# Designing a minibinder for glucan endo-1,3-beta-D-glucosidase

The target is glucan endo-1,3-beta-D-glucosidase from Pentapetalae.

Target sequence: MKSLTSLQLFLFLSTTVFNLFSSTAAIGVNYGMVADNLPSPAKVANFIKTKTIFDSVKIFDTNPNVLRAFANTGITMTVTIPNGEIPNLANEGAASAWVNANIQPFHPQTKIKYISVGNEVVLLDNPAHINGLVPAMKALTEALRKAGPQFQDIKRRS

Starting binder: GKQYLHLLVWVDLDGDPDGVFDPDDPNDRYYHLFVSFDADDDPDDDDFTYHVELFDADGNPVPIVQ

A model of the two together, with the target as the first chain:
């Protein structure tokens, strides 16, 4: 590691945070796109790549502008299927179409590691989302297998 | 103009960044990172200006150490 920048020192130099540079610590960020006057995805990716030591990013959709912005950065990505889409993905054909549209164009240049199936699905207690969850995860698993061996390491989680 | 970004920084002290956040796990920490940028900076230029503020989960400022 080259000398730490002010941001790297800032993020890791509270009394307990400095030890986060050990090989056992991991640092990720949740990147939300809900606000006025947001910077472009390209600026966000450049900031994370060049000014931080963050190694993973979670987004709450599959926004193609974001996925393209993180291509070739070495940063691992978690993408999200919104809760409302879960029941529609509970069949093999829909899951295959989703993978072909949202994963296949970007992975592996954008290092997609996880697909989050929903966000707080059980806690939010919508029966259609809860009942669709296991079937959607099974359909996505099969869709990734059909898409090719390069997609087998992408994990599904809820 | 200024552009604003809020990142939720998630830190797993035992090395599992992909785990579900557990507020009862002393090894799971999160912070609010607020970043502002000048709107006229070139997004492809690595030499852009930015400002950061960091807060812990309770909303307390986390001091910058140089």
């Amino acid at each position: 590691m080259k000398s730490l920048t002010s941001l790297q020192l800032f993020l890791f130099l509270s009394t307990t945070v400095f030890n986060l540079f050990s090989s056992t610590a991991a640092i990720g960020v949740n990147y939300g796109m809900v606000a006025d006057n947001l910077p472009s995805p390209a600026k966000v990716a450049n900031f994370i790549k060049t000014k931080t030591i963050f190694d993973s990013v979670k987004i709450f959709d599959t926004n193609p502008n974001v996925l393209r912005a993180f291509a070739n950065t070495g940063i691992t990505m978690t993408v999200t299927i919104p809760n409302g889409e879960i029941p529609n993905l509970a069949n093999e054909g829909a899951a295959s179409a989703w993978v072909n549209a949202n994963i296949q164009p970007f992975h592996p240049q954008t290092k997609i590691k996880y697909i989050s199936v929903g966000n707080e699905v059980v806690l939010l207690d919508n029966p259609a989302h809860i009942n669709g969850l296991v079937p959607a995860m099974k359909a996505l698993t099969e869709a990734l297998r059909k898409a090719g061996p390069q997609f087998q390491d992408i994990k599904r989680r809820s | 103009g200024k552009q604003y970004l809020h990142l939720l920084v998630w830190v797993d002290l035992d090395g599992d960044p992909d785990g579900v956040f557990d507020p009862d796990d002393p090894n799971d920490r999160y912070y609010h990172l607020f970043v502002s940028f000048d709107a006229d900076d070139d997004p492809d230029d690595d030499d852009f200006t930015y400002h950061v503020e960091l807060f812990d989960a309770d909303g307390n400022p986390v001091p910058i150490v140089q």

Every structure and effect on binding here is a computed prediction, presumably reasonable but never measured.

## 1. K2F+L13V+V35M

With the starting binder as our template, which direction does binding move with K2F+L13V+V35M?

Result: Downward, by prediction. Shortening binder L13 loosens its hold on target L20, while F2 and M35 keep their predecessors' contacts. Lost hydrophobic packing may be responsible, though no swap is isolated.

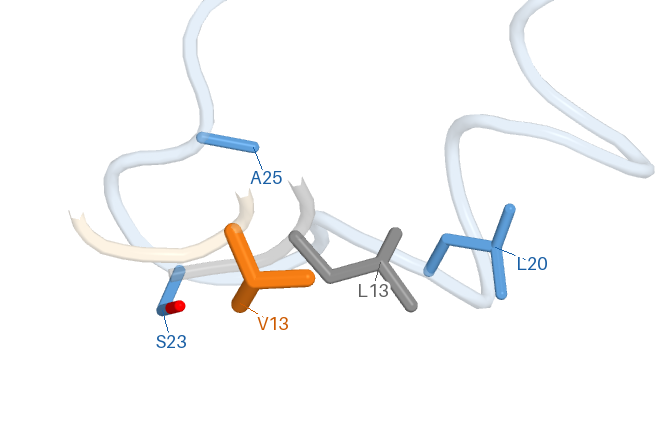
L13V, with the old side chain gray, the new one orange, and target L20, S23 and A25 blue. Only one of the repeated predictions is pictured each time, with dashes for its possible hydrogen bonds; only those that persist from model to model count as bonds in the text.

## 2. V9N+W10Q+F48H

How does V9N+W10Q+F48H bind compared with the template?

Result: Far more weakly, as modelled. In the template, V9 rests against target V29 and F54, W10 against target G28, and F48 against target F47. The mutant cannot be placed reliably, plausibly because three hydrophobic side chains turn polar at once.

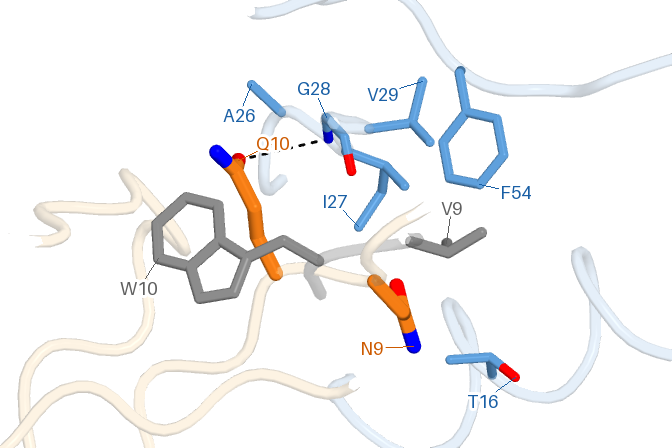
W10Q and V9N near target I27, G28, V29 and F54.

## 3. H6Y+D12K+D46E+F48M

How would you describe the impact of H6Y+D12K+D46E+F48M on binding?

Result: Positive, the prediction says, so this becomes the template. In a binder loop, the longer E46 reaches target T50, while flexible M48 keeps target N46 and F47 but releases K51. Y6 and K12 change little locally, and binder W10 gains packing against target I27 and S56. No single swap can claim the credit.

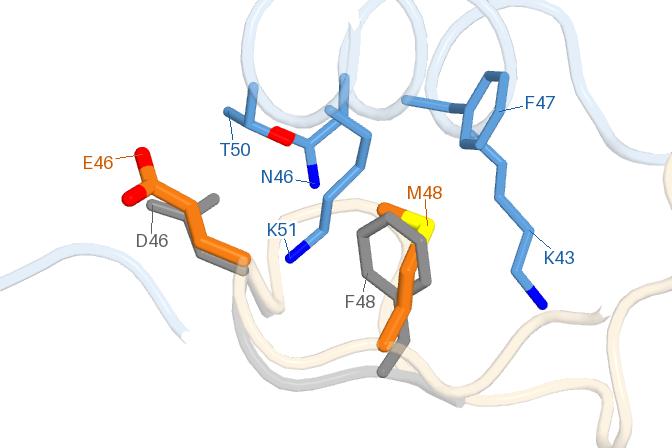
F48M and D46E near target N46, F47, T50 and K51.

## 4. D18N+I64E

Does D18N+I64E sacrifice binding strength?

Result: No, predicted strength is preserved, and the template stays. Neutralizing binder D18 removes its salt bridge to target R157 and hydrogen bond to target Y114, while E64 largely gives up I64's contact with target F12. These loop interactions appear dispensable.

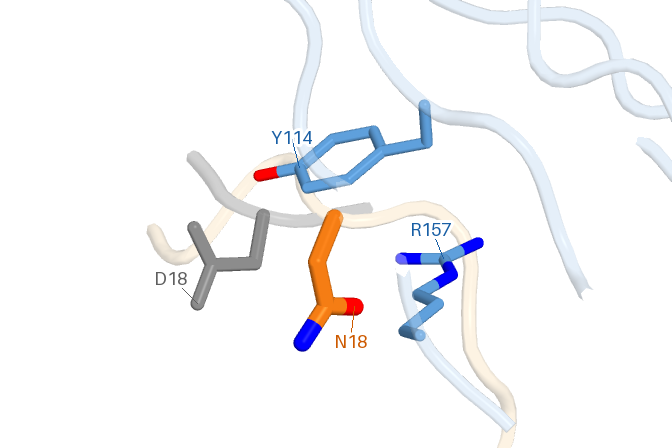
D18N beside target Y114 and R157.

## 5. L5W+R29V

We need a binder at least as good as the template. Does L5W+R29V clear that bar?

Result: No, it is predicted to fall far short. On the binder's first strand, W5 reaches target F47 and I48 but abandons Y31, and binder Y4 loses its backbone bond to target N37. The large ring probably displaces the strand. V29 merely grazes target L20.

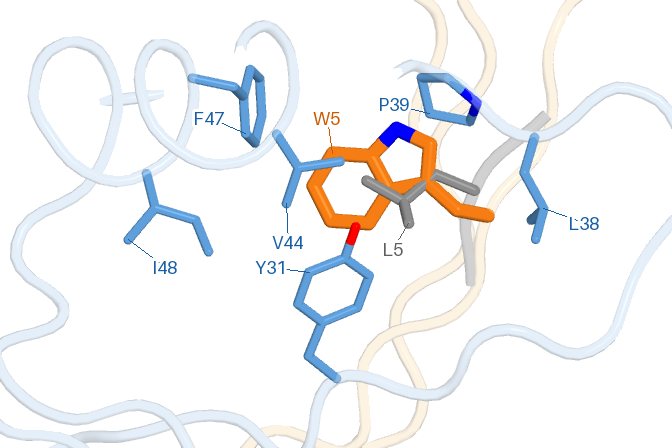
L5W among target Y31, P39, V44, F47 and I48.

## 6. L8P+F37H

Might L8P+F37H be expected to bind more poorly?

Result: Yes, much poorer binding is expected. On the second strand, H37 loses the packing that F37 makes with target P39, K43 and F47. P8 retains a backbone bond to target N30, but proline lacks an amide hydrogen and generally suits strands badly. Either swap could contribute.

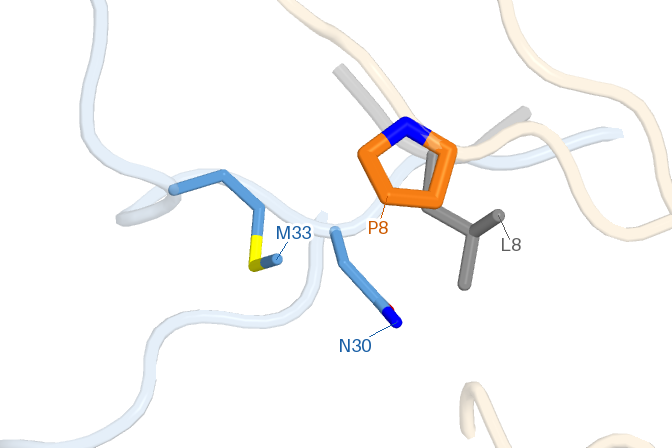
L8P beside target N30 and M33.

## 7. W10Y+F37Y+Q66H

Which direction does binding move with W10Y+F37Y+Q66H?

Result: Steeply downward, by prediction. Tyrosine at 10 loses tryptophan's packing against target I27 and S56 and its hydrogen bond to target N30. Y37 leaves target F47, perhaps because its hydroxyl fits badly there, and the binder shifts position. H66 remains peripheral.

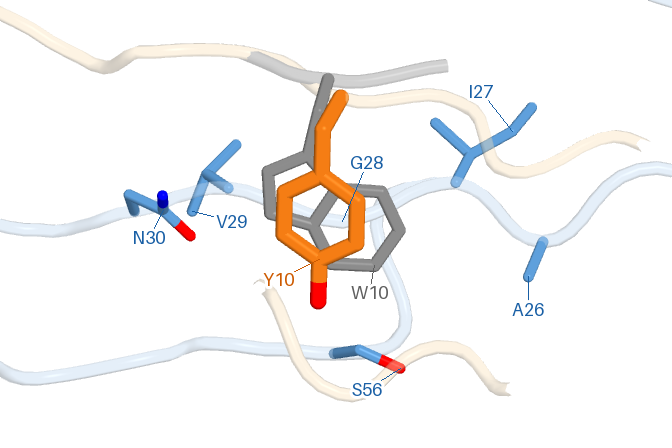
W10Y near target I27, G28, V29, N30 and S56.

## 8. L7F+Y31F+D41Q

How does L7F+Y31F+D41Q bind compared with the template?

Result: Far more weakly, as computed. Binder F7 gains target V44 and F47, but both it and binder L5 lose target Y31, suggesting that extra bulk disturbs the strand's fit. Binder F31 picks up target V17, while Q41 makes no lasting contact.

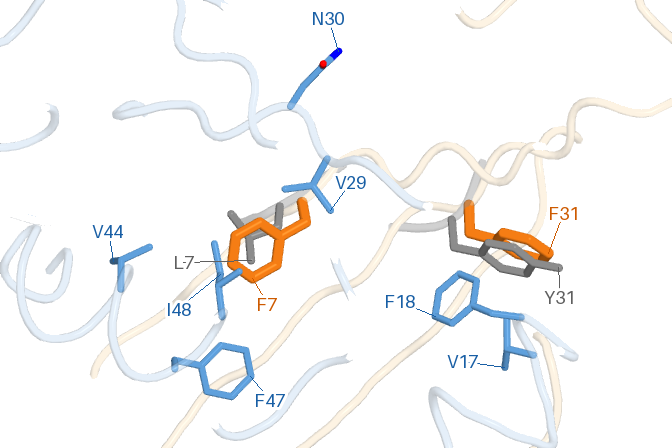
L7F and Y31F near target V17, V29, V44 and F47.

## 9. Y6H+K12N+M48I+Y50P

What impact does Y6H+K12N+M48I+Y50P have on binding?

Result: Negative, the prediction says. Branched I48 loses methionine's packing against target N46 and F47. On the third strand, P50 keeps target F47 but loses T5 and K51. H6 and N12 behave much as before, so suspicion falls on positions 48 and 50.

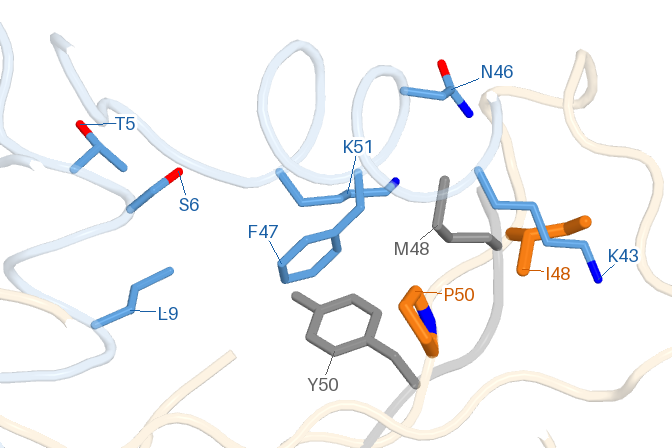
Y50P and M48I near target T5, N46, F47 and K51.

## 10. K12T+Y50V

Does K12T+Y50V sacrifice binding strength?

Result: No, modelled strength holds, and we keep the template. T12 preserves the backbone bond to target A26, which needs no particular side chain. V50 retains only target F47, just as proline does, so tyrosine's additional contacts seem optional.

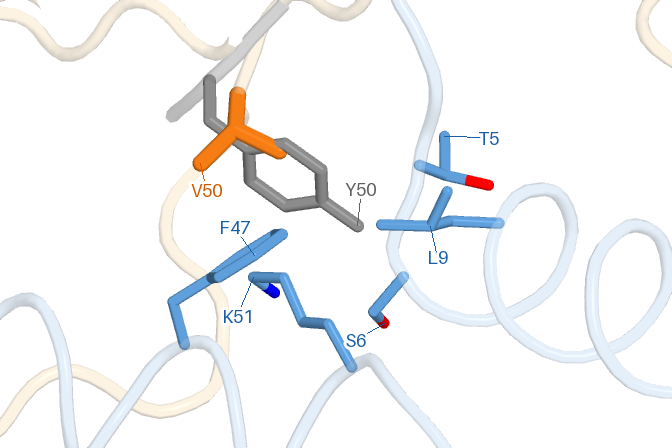
Y50V near target T5, F47 and K51.

## 11. W10H+V11I+R29V+M48K

Does W10H+V11I+R29V+M48K at least match the template?

Result: No, its predicted binding falls short. The smaller H10 loses target I27, N30 and S56, and charged K48 leaves target N46 and F47. I11 still meets target I27, and position 29 remains unengaged. Reduced packing at 10 and 48 is the likely cost.

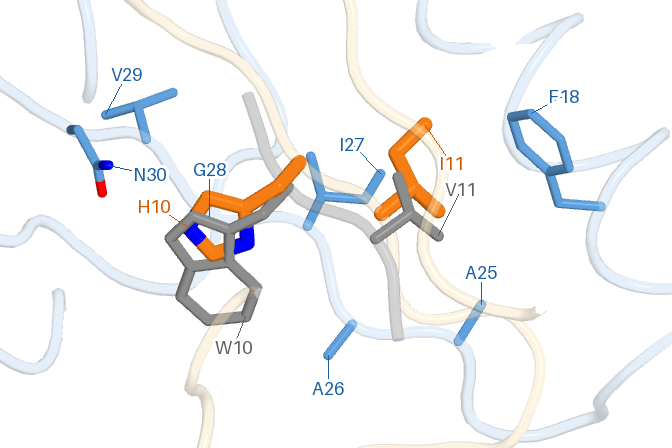
W10H and V11I near target I27, G28, V29 and N30.

## 12. L7I+D18E+D44L+M48A

Might L7I+D18E+D44L+M48A bind more poorly?

Result: Yes, poorer binding is expected. I7 keeps target V29 but loses Y31 and I48, while little A48 no longer covers target N46 and F47. E18 moves its salt bridge from target R157 to K155, and L44 only brushes target N46. Thinner hydrophobic packing again offers an explanation.

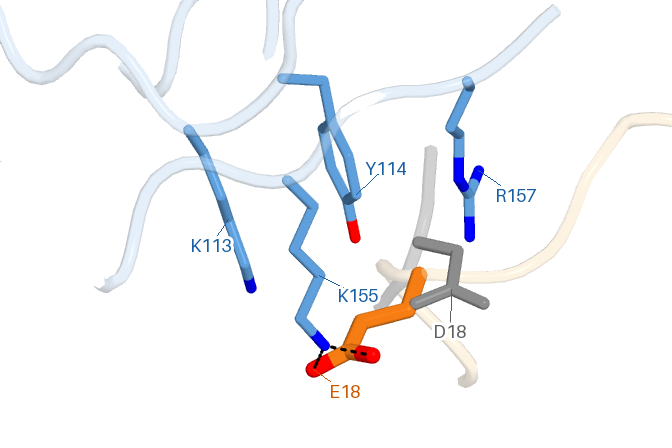
D18E near target Y114, K155 and R157.

## 13. K12N+P17D+D24N

Which direction does binding move with K12N+P17D+D24N?

Result: Nowhere; the prediction stays about flat, and the template stands. N12 keeps the backbone bond to target A26, D17 loses the one to target Y114, and N24 stays off the interface. These positions look tolerant.

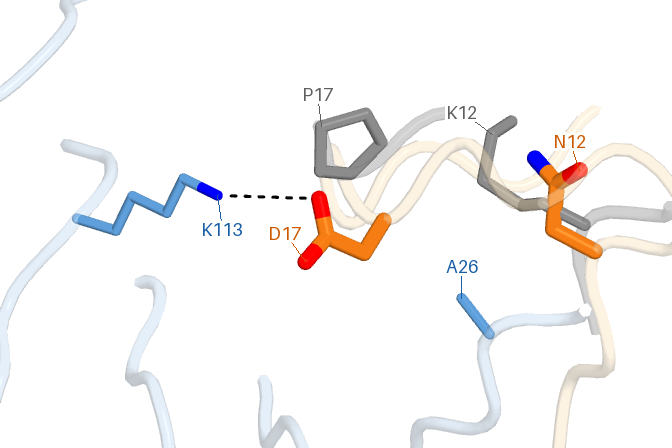
P17D and K12N near target A26 and K113.

## 14. G15Y+P63F+Q66Y

How does G15Y+P63F+Q66Y bind compared with the template?

Result: More weakly, as modelled. Y15 adds packing against target T24, A25 and A26, while F63 and Y66 find no stable partner. Elsewhere, contacts with target I27, N46 and T50 drop away. The loop may need glycine's flexibility, but the contacts do not settle the cause.

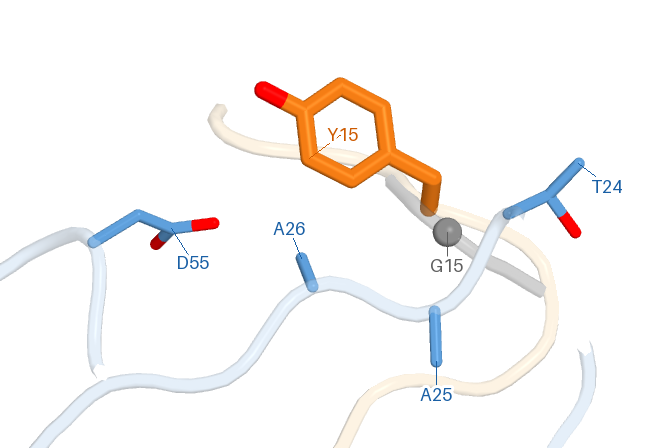
G15Y beside target T24, A25 and A26.

## 15. F21V+D44L

How would you describe the impact of F21V+D44L?

Result: Positive, by prediction, and this mutant becomes the template. Neither F21 nor V21 engages the target, and L44 only skims target A42 and N46, so direct contacts explain little. The benefit may be indirect: binder D16 gains a salt bridge to target R157, and binder D16 and P17 settle against target Y114.

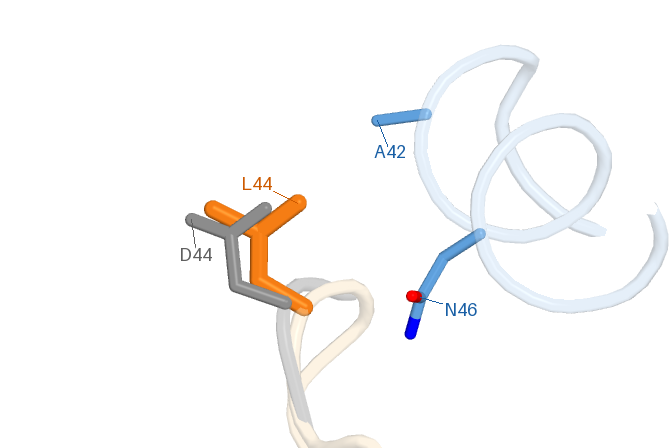
D44L beside target A42 and N46.

## 16. Y6F+R29A+D38P

Does Y6F+R29A+D38P sacrifice binding strength?

Result: Yes, predicted strength is sacrificed. In this template R29 lies against target L20, a contact that short alanine loses. P38 drops the backbone bond to target K43, possibly by distorting the second strand, and F6 loses only glancing contacts.

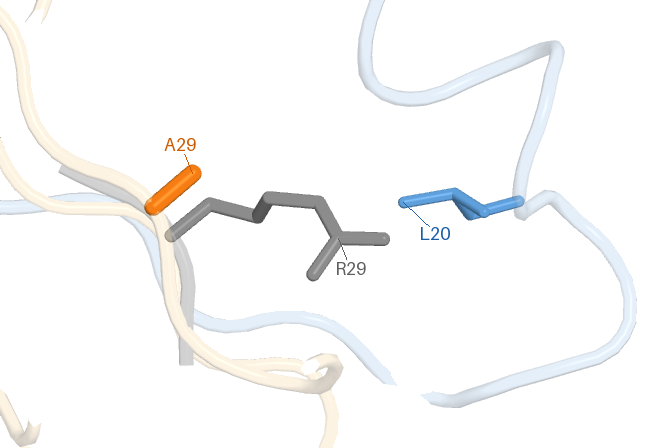
R29A beside target L20.

## 17. K2Y+Q3E+D42E

Does K2Y+Q3E+D42E clear the bar set by the template?

Result: Yes, it is predicted to surpass it, and becomes the template. E3 turns glutamine's hydrogen bond with target K43 into a salt bridge and adds packing against target L38. E42 sits near the same lysine, while Y2 keeps the backbone bond to target N37. Charge pairing plausibly helps, though the swaps are not tested separately.

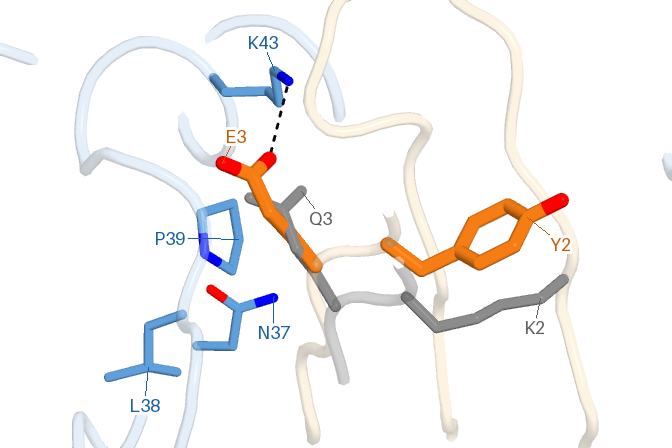
Q3E and K2Y near target N37, L38, P39 and K43.

## 18. D45S+D47N

Might D45S+D47N be expected to bind more poorly?

Result: No, similar binding is expected, so the template stays. S45 keeps the backbone bond to target N46, and position 47 remains out of contact. Neither negative charge seems necessary.

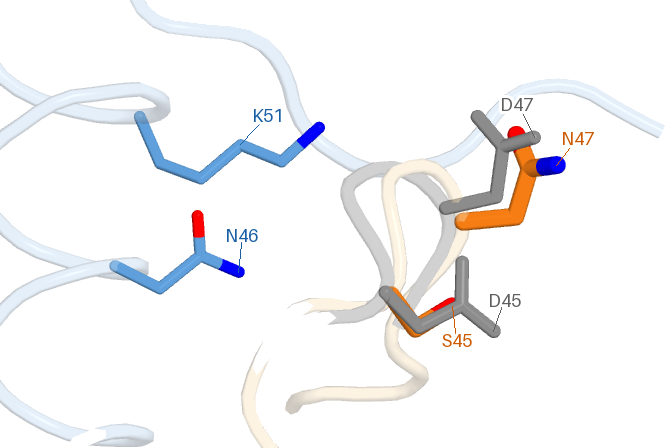
D45S and D47N near target N46 and K51.

## What does this target want?

The best design is mutant 17, predicted to bind far better than the start. It carries H6Y+D12K+D46E+F48M, F21V+D44L and K2Y+Q3E+D42E.

Final binder: GYEYLYLLVWVKLDGDPDGVVDPDDPNDRYYHLFVSFDADDEPLDEDMTYHVELFDADGNPVPIVQ

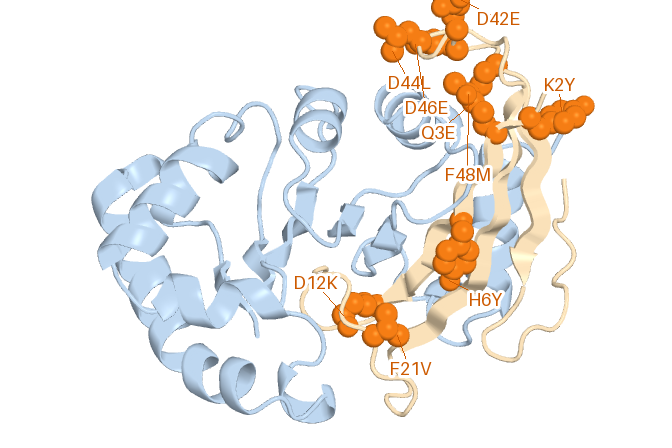
The final complex, with the target pale blue, the binder pale orange, and side chains that differ from the start as orange spheres.

The predictions favor a first strand whose backbone pairs with target A26, G28, N30 and N37, and whose hydrophobic side chains are sized to fit. That means leucines at 5 and 7 against target Y31, valine at 9 against target V29 and F54, and tryptophan at 10 spanning target I27, N30 and S56.

Around F47 on the target's helix, they favor binder F37, flexible M48, and tyrosine or valine at 50. Acidic residues suit binder position 3, opposite target K43, and 16, opposite target R157. Binder positions 12 and 45 bond through the backbone and tolerate different polar side chains.

Since swaps always come in groups, the warnings are inferences. The predictions disfavor aromatic bulk at binder positions 5 and 7, smaller residues at 10, more polar rings at 37, short, branched or charged residues at 48, and proline within the strands.